# A minibinder at the helical surface of ribonuclease H

The target is ribonuclease H from Eubacterium: MMEVSLYIDVSGKRIKPGKASFCYVLEYISPAGNTYTKSEIGCMEASGNRLVLSAVIRALRHLKPGCCVTIYTDLHYLESALMLGWLQEWKTDGWTRSDGKEIKNRDLWEQIEQQTKIHNLQVKYTCKSPYTAWMQNEMKNADLEIGQYKELKGQ

The starting design is a minibinder of 82 residues: MDPSEVMYVELSDEEIKEIAKNPEKYEKKLRKLIKKEYLEARENGEDEVAFILRSEVLPYYLGGTFDIKTGKFKVKKYPKKQ

Here is the predicted structure of the unmutated complex.
């Protein structure tokens, strides 16, 4: 089973949606020790939580089925949903709250739940990774508008 | 549950053991520890915030939610491994 690391950072962590960007680095280290990366920035009108979910979905599209993916983020929302069983509870409850309204980000959570059937997903909380400074600088310099995406060189 | 914010609260292992004995007794302490995020959620008109206490001294994670509009405090235990 292929093991990959997915590093995610965002330019804004607000609860209320606004213009902000995500950046991810998808990293594979071969058995020979060679490092391969794929990176992208996306600019959206979104909450910080929605930015992270969007980054996960876009990054996972690059992978062959059956990867073991460790996701590194400094937002606890994804970590809690995947590691504490909230995602499965939401699915069992029909993606609704007790008042009958849909959970926030239902459209993205349904997609991520499908990805949990294809890949083994783990989340590790981190405020600092090998790519944190690089990702923050690239998002700062990208000068993107809402709806624009930019592929980046690795590292 | 559908929290707008999730906080992992750092406390000593001894504090977590004490809270786990009777979590309802510590509602005020827990609300104070997440005060910034609670107030931000309230200012934005959100419904609830969640917190998690991580500790190696319990066989589970202890967490809960605060309902922003009613002030209701709820506690839940989460398994560490599946």
């Amino acid at each position: 089973m292929m093991e990959v690391s997915l590093y995610i950072d965002v330019s804004g962590k607000r609860i209320k949606p606004g213009k902000a960007s995500f950046c991810y680095v998808l990293e594979y280290i071969s058995p020979a020790g060679n490092t391969y990366t794929k990176s992208e920035i996306g600019c959206m009108e979104a909450s910080g939580n929605r930015l992270v979910l969007s980054a996960v979905i876009r990054a996972l599209r690059h992978l062959k089925p059956g990867c073991c993916v460790t996701i590194y983020t400094d937002l606890h929302y994804l970590e809690s949903a995947l590691m504490l069983g909230w995602l499965q509870e939401w699915k069992t409850d029909g993606w609704t709250r007790s008042d009958g309204k849909e959970i926030k980000n239902r459209d993205l959570w349904e997609q991520i739940e499908q990805q949990t059937k294809i890949h083994n997903l783990q989340v590790k909380y981190t405020c600092k990774s090998p790519y944190t400074a690089w990702m923050q600088n690239e998002m700062k310099n990208a000068d993107l508008e809402i709806g624009q995406y930019k592929e980046l060189k690795g590292q | 549950m559908d929290p707008s914010e999730v906080m992992y609260v750092e406390l000593s292992d001894e504090e977590i053991k004490e809270i786990a004995k009777n979590p309802e007794k510590y509602e005020k302490k827990l609300r104070k520890l997440i005060k910034k995020e609670y107030l931000e959620a309230r200012e934005n008109g959100e419904d609830e915030v969640a917190f998690i206490l991580r500790s190696e001294v319990l066989p589970y994670y202890l967490g809960g939610t605060f309902d922003i509009k009613t002030g209701k405090f709820k506690v839940k235990k989460y398994p560490k491994k599946q």

The site centers on a helical surface of the target, where hydrophobic L84 and W86 lie among H76, E79, S80 and E89. Target loops add I15 and the basic residues R97 and K104. The binder meets the helices mainly with its strands, and its N-terminus reaches W86, W90 and K104.

All structures and outcomes here are computed, not measured, and changes in binding reflect how a structure prediction model rates each interface. Every step modifies the running best, and every replacement is in the binder.

## The rim near target I15 and E89

Step 1 combines E40N and K76M. Binder E40, in helix 2, has no lasting partner, while K76 forms a salt bridge with target E89. The variant ranks far worse and is dropped. The model cannot place it with confidence, so its contacts offer no explanation.

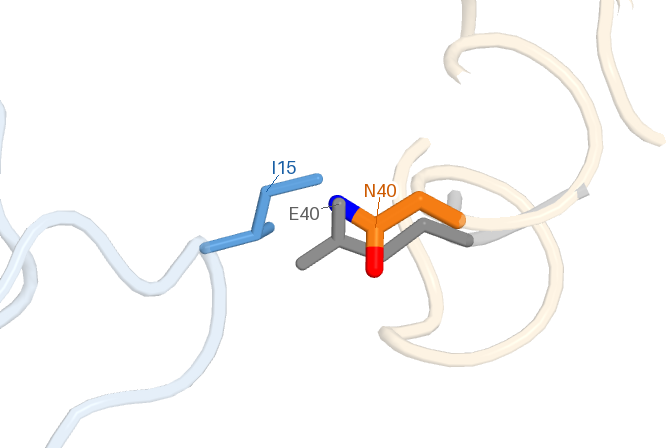
E40N near target I15, with the variant laid onto the earlier pose, the old side chain gray, the new one orange and the target blue. Throughout, dashed lines are the polar contacts of just the one model drawn; the text goes by what most predictions agree on, which may be fewer bonds.

Step 2 makes E5Y and E48S. Binder E5 grazes target I15, and E48 holds no contact. The pair comes out ahead in the prediction and becomes the running best. Y5 now rests against I15 while S48 stays free, suggesting that a ring suits this hydrophobic residue better than a carboxylate, though neither replacement is isolated. The gain comes even as binder K76 loses its salt bridge.

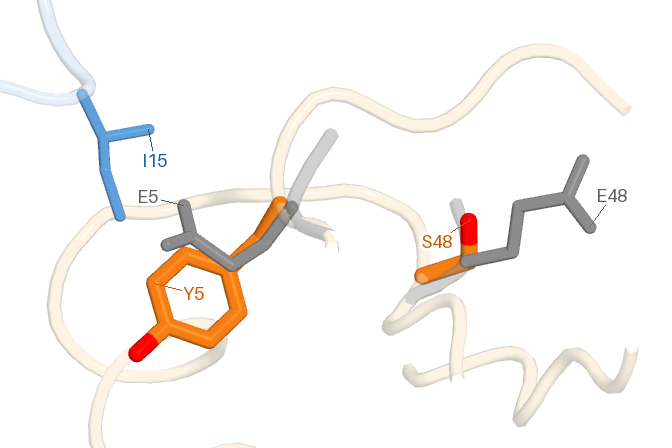
E5Y and E48S, shown with target I15.

## The helical face around target H76 and E79

Step 3 is Y8W alone. Binder Y8, in strand 1, lies against target H76 and E79 and hydrogen-bonds to S80. The replacement is predicted to improve binding and is kept. Tryptophan preserves those interactions and also reaches target L84, probably because the larger indole spans more surface while still offering a hydrogen-bond donor.

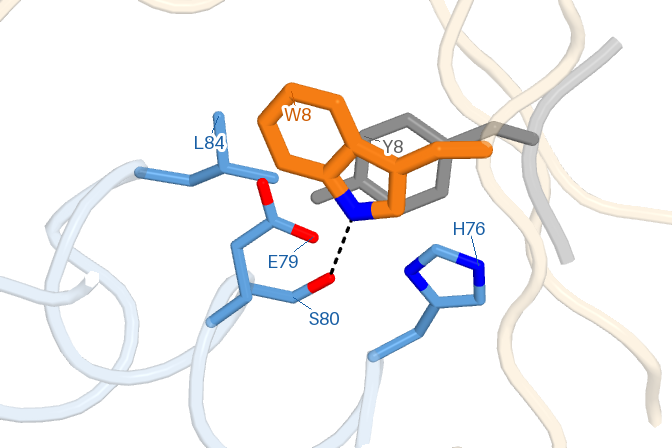
Y8W among target H76, E79, S80 and L84.

Step 4 pairs K29E with R54Y. Binder K29 is outside the interface, whereas loop residue R54 forms a salt bridge with target E79. The variant is disfavored by the calculation and set aside. Neither new residue engages the target, making the lost charge pair a plausible cause.

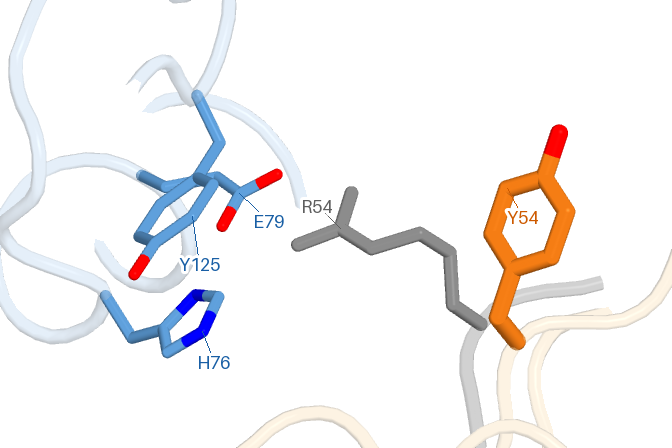
R54Y with target H76, E79 and Y125.

Step 5 alters the strands with M7K, I52V and K77E. Binder M7 brushes target H76, I52 leans on L84, and K77 has no regular partner. The combination ranks better, and all three are carried forward. The replaced positions keep much the same contacts, but binder W8 gains a backbone hydrogen bond to H76, and D47 approaches the like-charged target D99. A subtle reseating of the sheet may explain the gain, which no single replacement can claim.

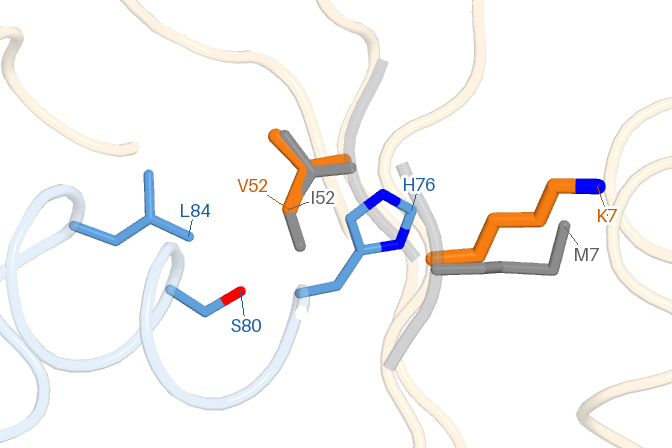
I52V and M7K with target H76, S80 and L84.

## The target's K104 loop and the neighboring helices

Step 6 introduces S4W and E46Q. Binder S4 skims target N49, Y77 and K104, and E46 forms a salt bridge with K104. This design falls far behind in the prediction and is discarded. W4 settles against target I15 and N49, Q46 retains only a hydrogen bond to K104, and binder V6, W8 and A50 lose contacts. Either displacement by the bulky ring or the missing charge could be responsible.

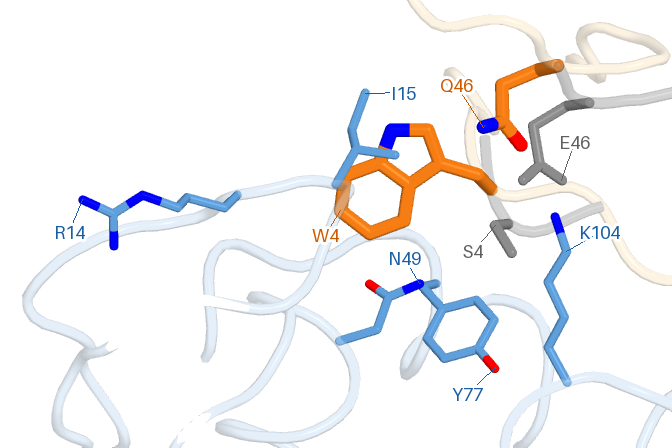
S4W and E46Q with target R14, I15, N49, Y77 and K104.

Step 7 combines S4D, W8Y and E40K. Binder S4 touches the target lightly, W8 spans target H76, E79, S80 and L84, and E40 now grazes I15. The result is far inferior by the score and is not kept. No reliable pose emerges. Position 40 also changes in step 1, which hints at a role for E40 without establishing one.

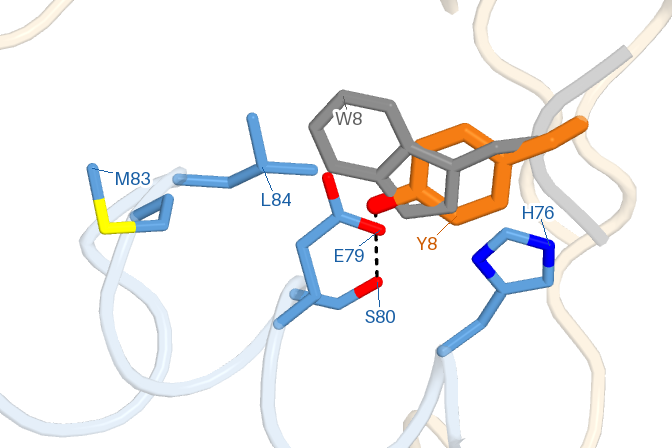
W8Y with target H76, E79, S80, M83 and L84.

## The binder's framework and N-terminus

Step 8 makes K17E, V57N and F73L, at positions with no sustained target contact. The variant ranks far worse, and the running best stands. The new residues also stay off the target, yet binder V6 leaves target Y77 and W8 loses its backbone bond to H76. Changing the hydrophobic V57 and F73 may disturb the fold that positions strand 1.

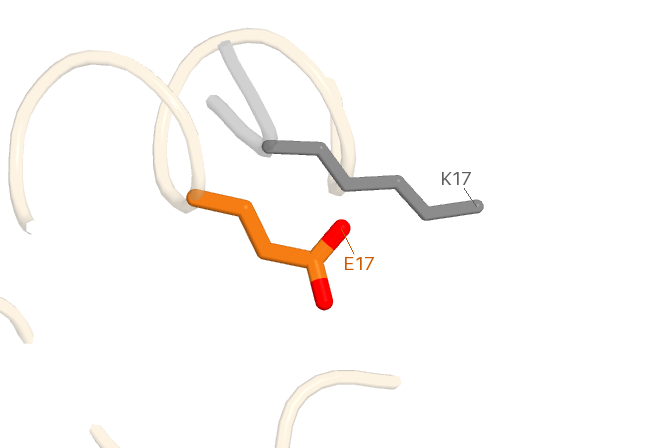
K17E, with the old binder laid onto the new pose and no target residue close enough to draw.

Step 9 joins P3A to R54Y. Binder P3 rests on target W86, while R54 pairs with E79 and lies against Y125. Together the replacements are predicted to impair binding and are dropped. A3 only brushes target Y77, Y54 finds no partner, and binder V6 loses Y77 and S80. The missing salt bridge is a suspect shared with step 4.

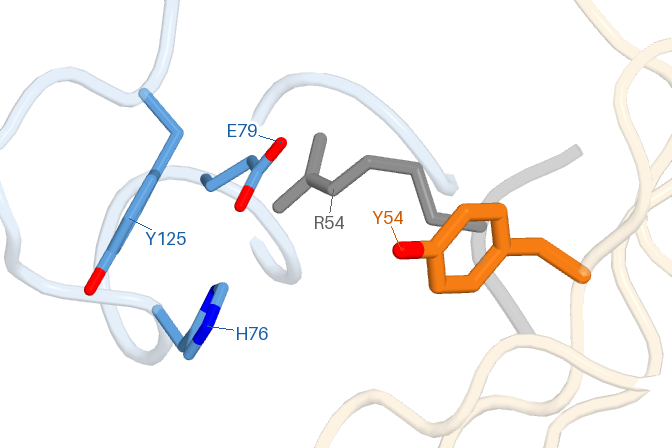
R54Y beside target H76, E79 and Y125.

Step 10 makes D2F and S4V. Binder D2 nestles against target R97, I103 and K104, holding K104 through hydrogen bonds and a salt bridge, while S4 makes glancing contacts. The calculation strongly disfavors the pair, and it is not retained. F2 turns to target W86 and W90, which binder M1 loses, and V4 meets K104. Trading a polar anchor for a ring appears to rearrange the N-terminus.

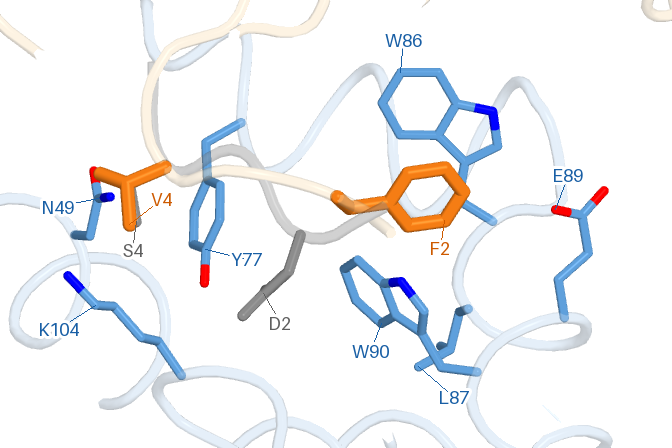
D2F and S4V with target residues including W86, W90 and K104.

## The binder's sheet opposite target L84

Step 11 combines W8Y, Y78F and P79M. Binder W8 covers the patch from target H76 to L84, Y78 also contacts L84, and P79 grazes M83. The variant comes out far behind and is set aside. F78 touches both L84 and W86, and M79 remains marginal, but Y8 lacks the L84 contact and the backbone bond to H76. Given step 3, the smaller ring probably contributes.

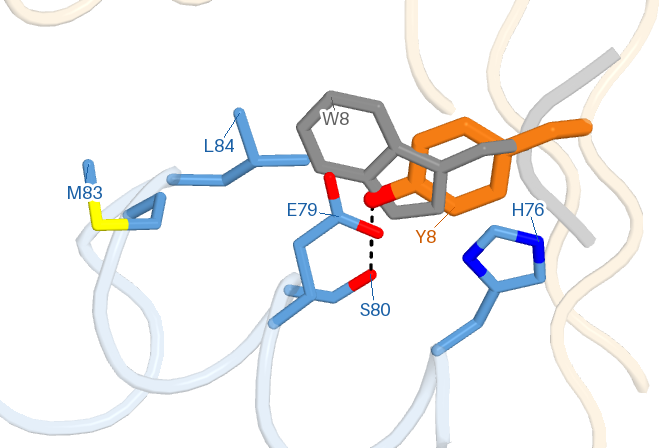
W8Y against target H76, E79, S80, M83 and L84.

Step 12 is D67N alone, at a strand 3 position with no stable target partner. It ranks worse, so D67 stays. N67 is equally detached, though binder V6 loses target Y77 and S80, and W8 loses its backbone bond. The contacts do not reveal how this effect travels.

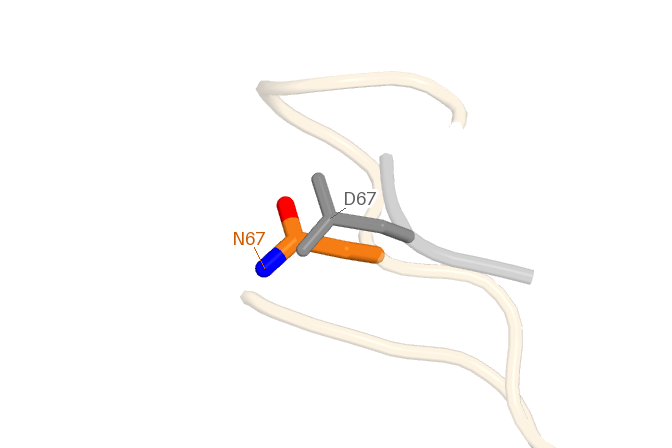
D67N, with no target residue near enough to be shown.

## Binder helix 2 and the target loops

Step 13 pairs P3A with N44S. Binder P3 sits on target W86, and N44 lies against I15. The pair is favored by the calculation and becomes the running best. A3 makes only faint contacts, while S44 hydrogen-bonds to target K104 through both backbone and side chain, and binder E43 now meets I15. The small hydroxyl may help seat helix 2 between these loops, although its effect is not separated from that of P3A.

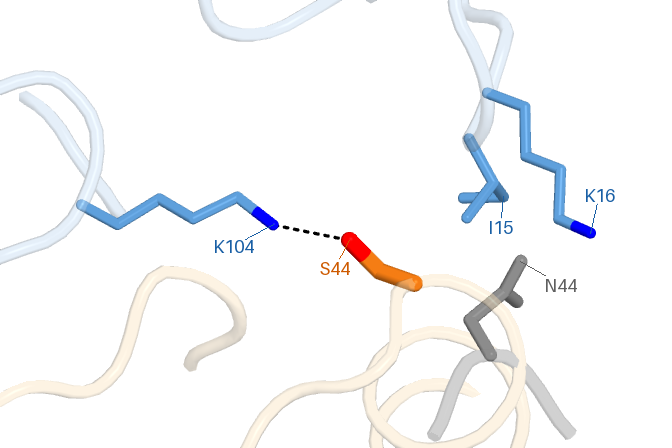
N44S with target I15, K16 and K104.

Step 14 makes E43H and A50L. Binder E43 contacts target I15, and A50, in strand 2, contacts W86. The variant is far inferior by the score and is discarded. H43 disengages, and although L50 still touches W86, binder V52 loses L84 and K76 loses its restored bridge to E89. Leucine may prop the sheet away from the target, compounding the loss at I15.

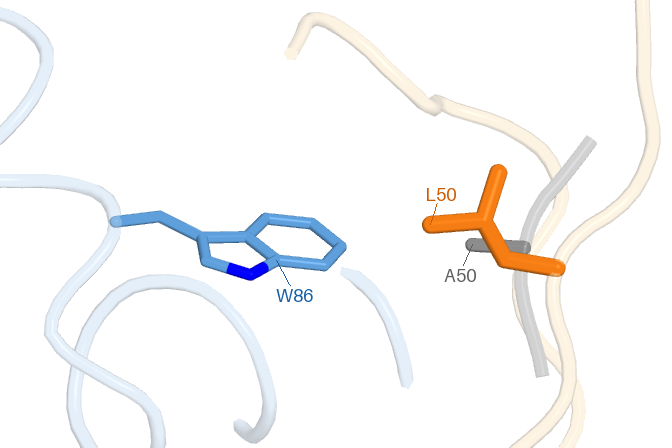
A50L beside target W86.

Step 15 is E43L alone, again replacing the glutamate that lies on target I15. It is predicted to impair binding, and E43 stays. L43 merely grazes target K16, and binder Y5 also loses I15. As with histidine, the new side chain seems unable to reproduce the fit of glutamate, despite being more hydrophobic.

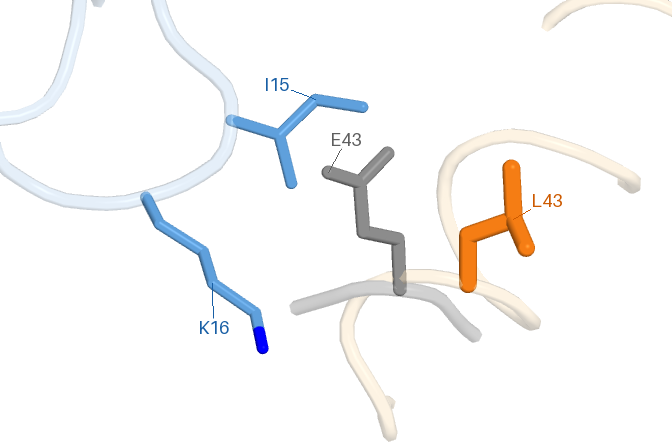
E43L with target I15 and K16.

## The patch around target S80

Step 16 is W8Y alone. Binder W8 lies across target H76, E79 and L84, with hydrogen bonds to H76 and S80. The variant comes out behind in the prediction, so W8 remains. Tyrosine keeps the S80 bond but gives up L84 and the backbone bond to H76. This mirrors step 3 and supports the inference that the indole's reach matters.

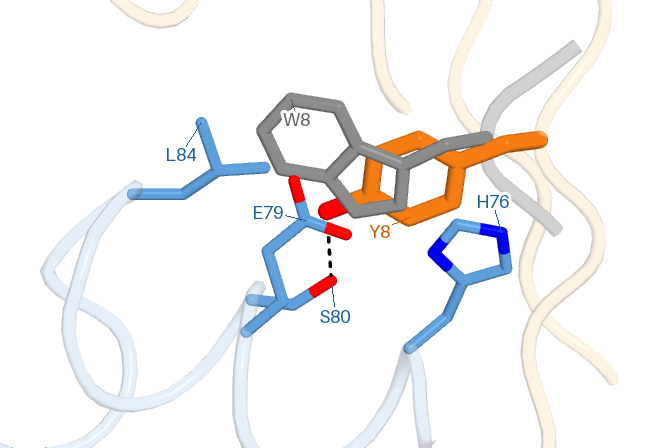
W8Y among target H76, E79, S80 and L84.

## The interface as a whole

The overall best is the design from step 13, carrying P3A, E5Y, M7K, Y8W, N44S, E48S, I52V and K77E. It ranks far better than the start, and its interface is predicted with confidence.

Its sequence is: MDASYVKWVELSDEEIKEIAKNPEKYEKKLRKLIKKEYLEARESGEDSVAFVLRSEVLPYYLGGTFDIKTGKFKVKEYPKKQ

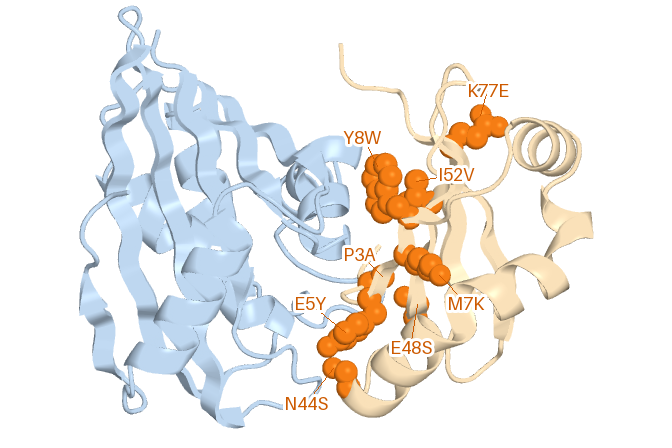
The final complex, with the target pale blue, the binder pale orange and side chains that differ from the start as orange spheres.

The predictions favor a binder sheet that covers the target's helical surface closely. The clearest preference is tryptophan over tyrosine at binder position 8, where it reaches target L84 while hydrogen-bonding to S80. Compact V6, A50 and V52 and aromatic Y61 and Y78 complete the cover of target L84 and W86, and binder M1 meets W86 and W90.

Around that center, the favored design offers polar and charged partners: binder D2, S44 and E46 for target K104, D47 for R97, R54 for E79 and K76 for E89. Binder Y5, E40 and E43 gather at target I15. Most of these preferences rest on combined replacements or modelled contacts, so they are less certain.

The predictions disfavor leucine at binder position 43, along with combinations that add bulk at positions 2, 4 or 50, replace E40 or put tyrosine at 54. Even residues off the interface, such as D67, call for care, since lower-ranked variants repeatedly lose the hold of binder strand 1 on target H76 and Y77.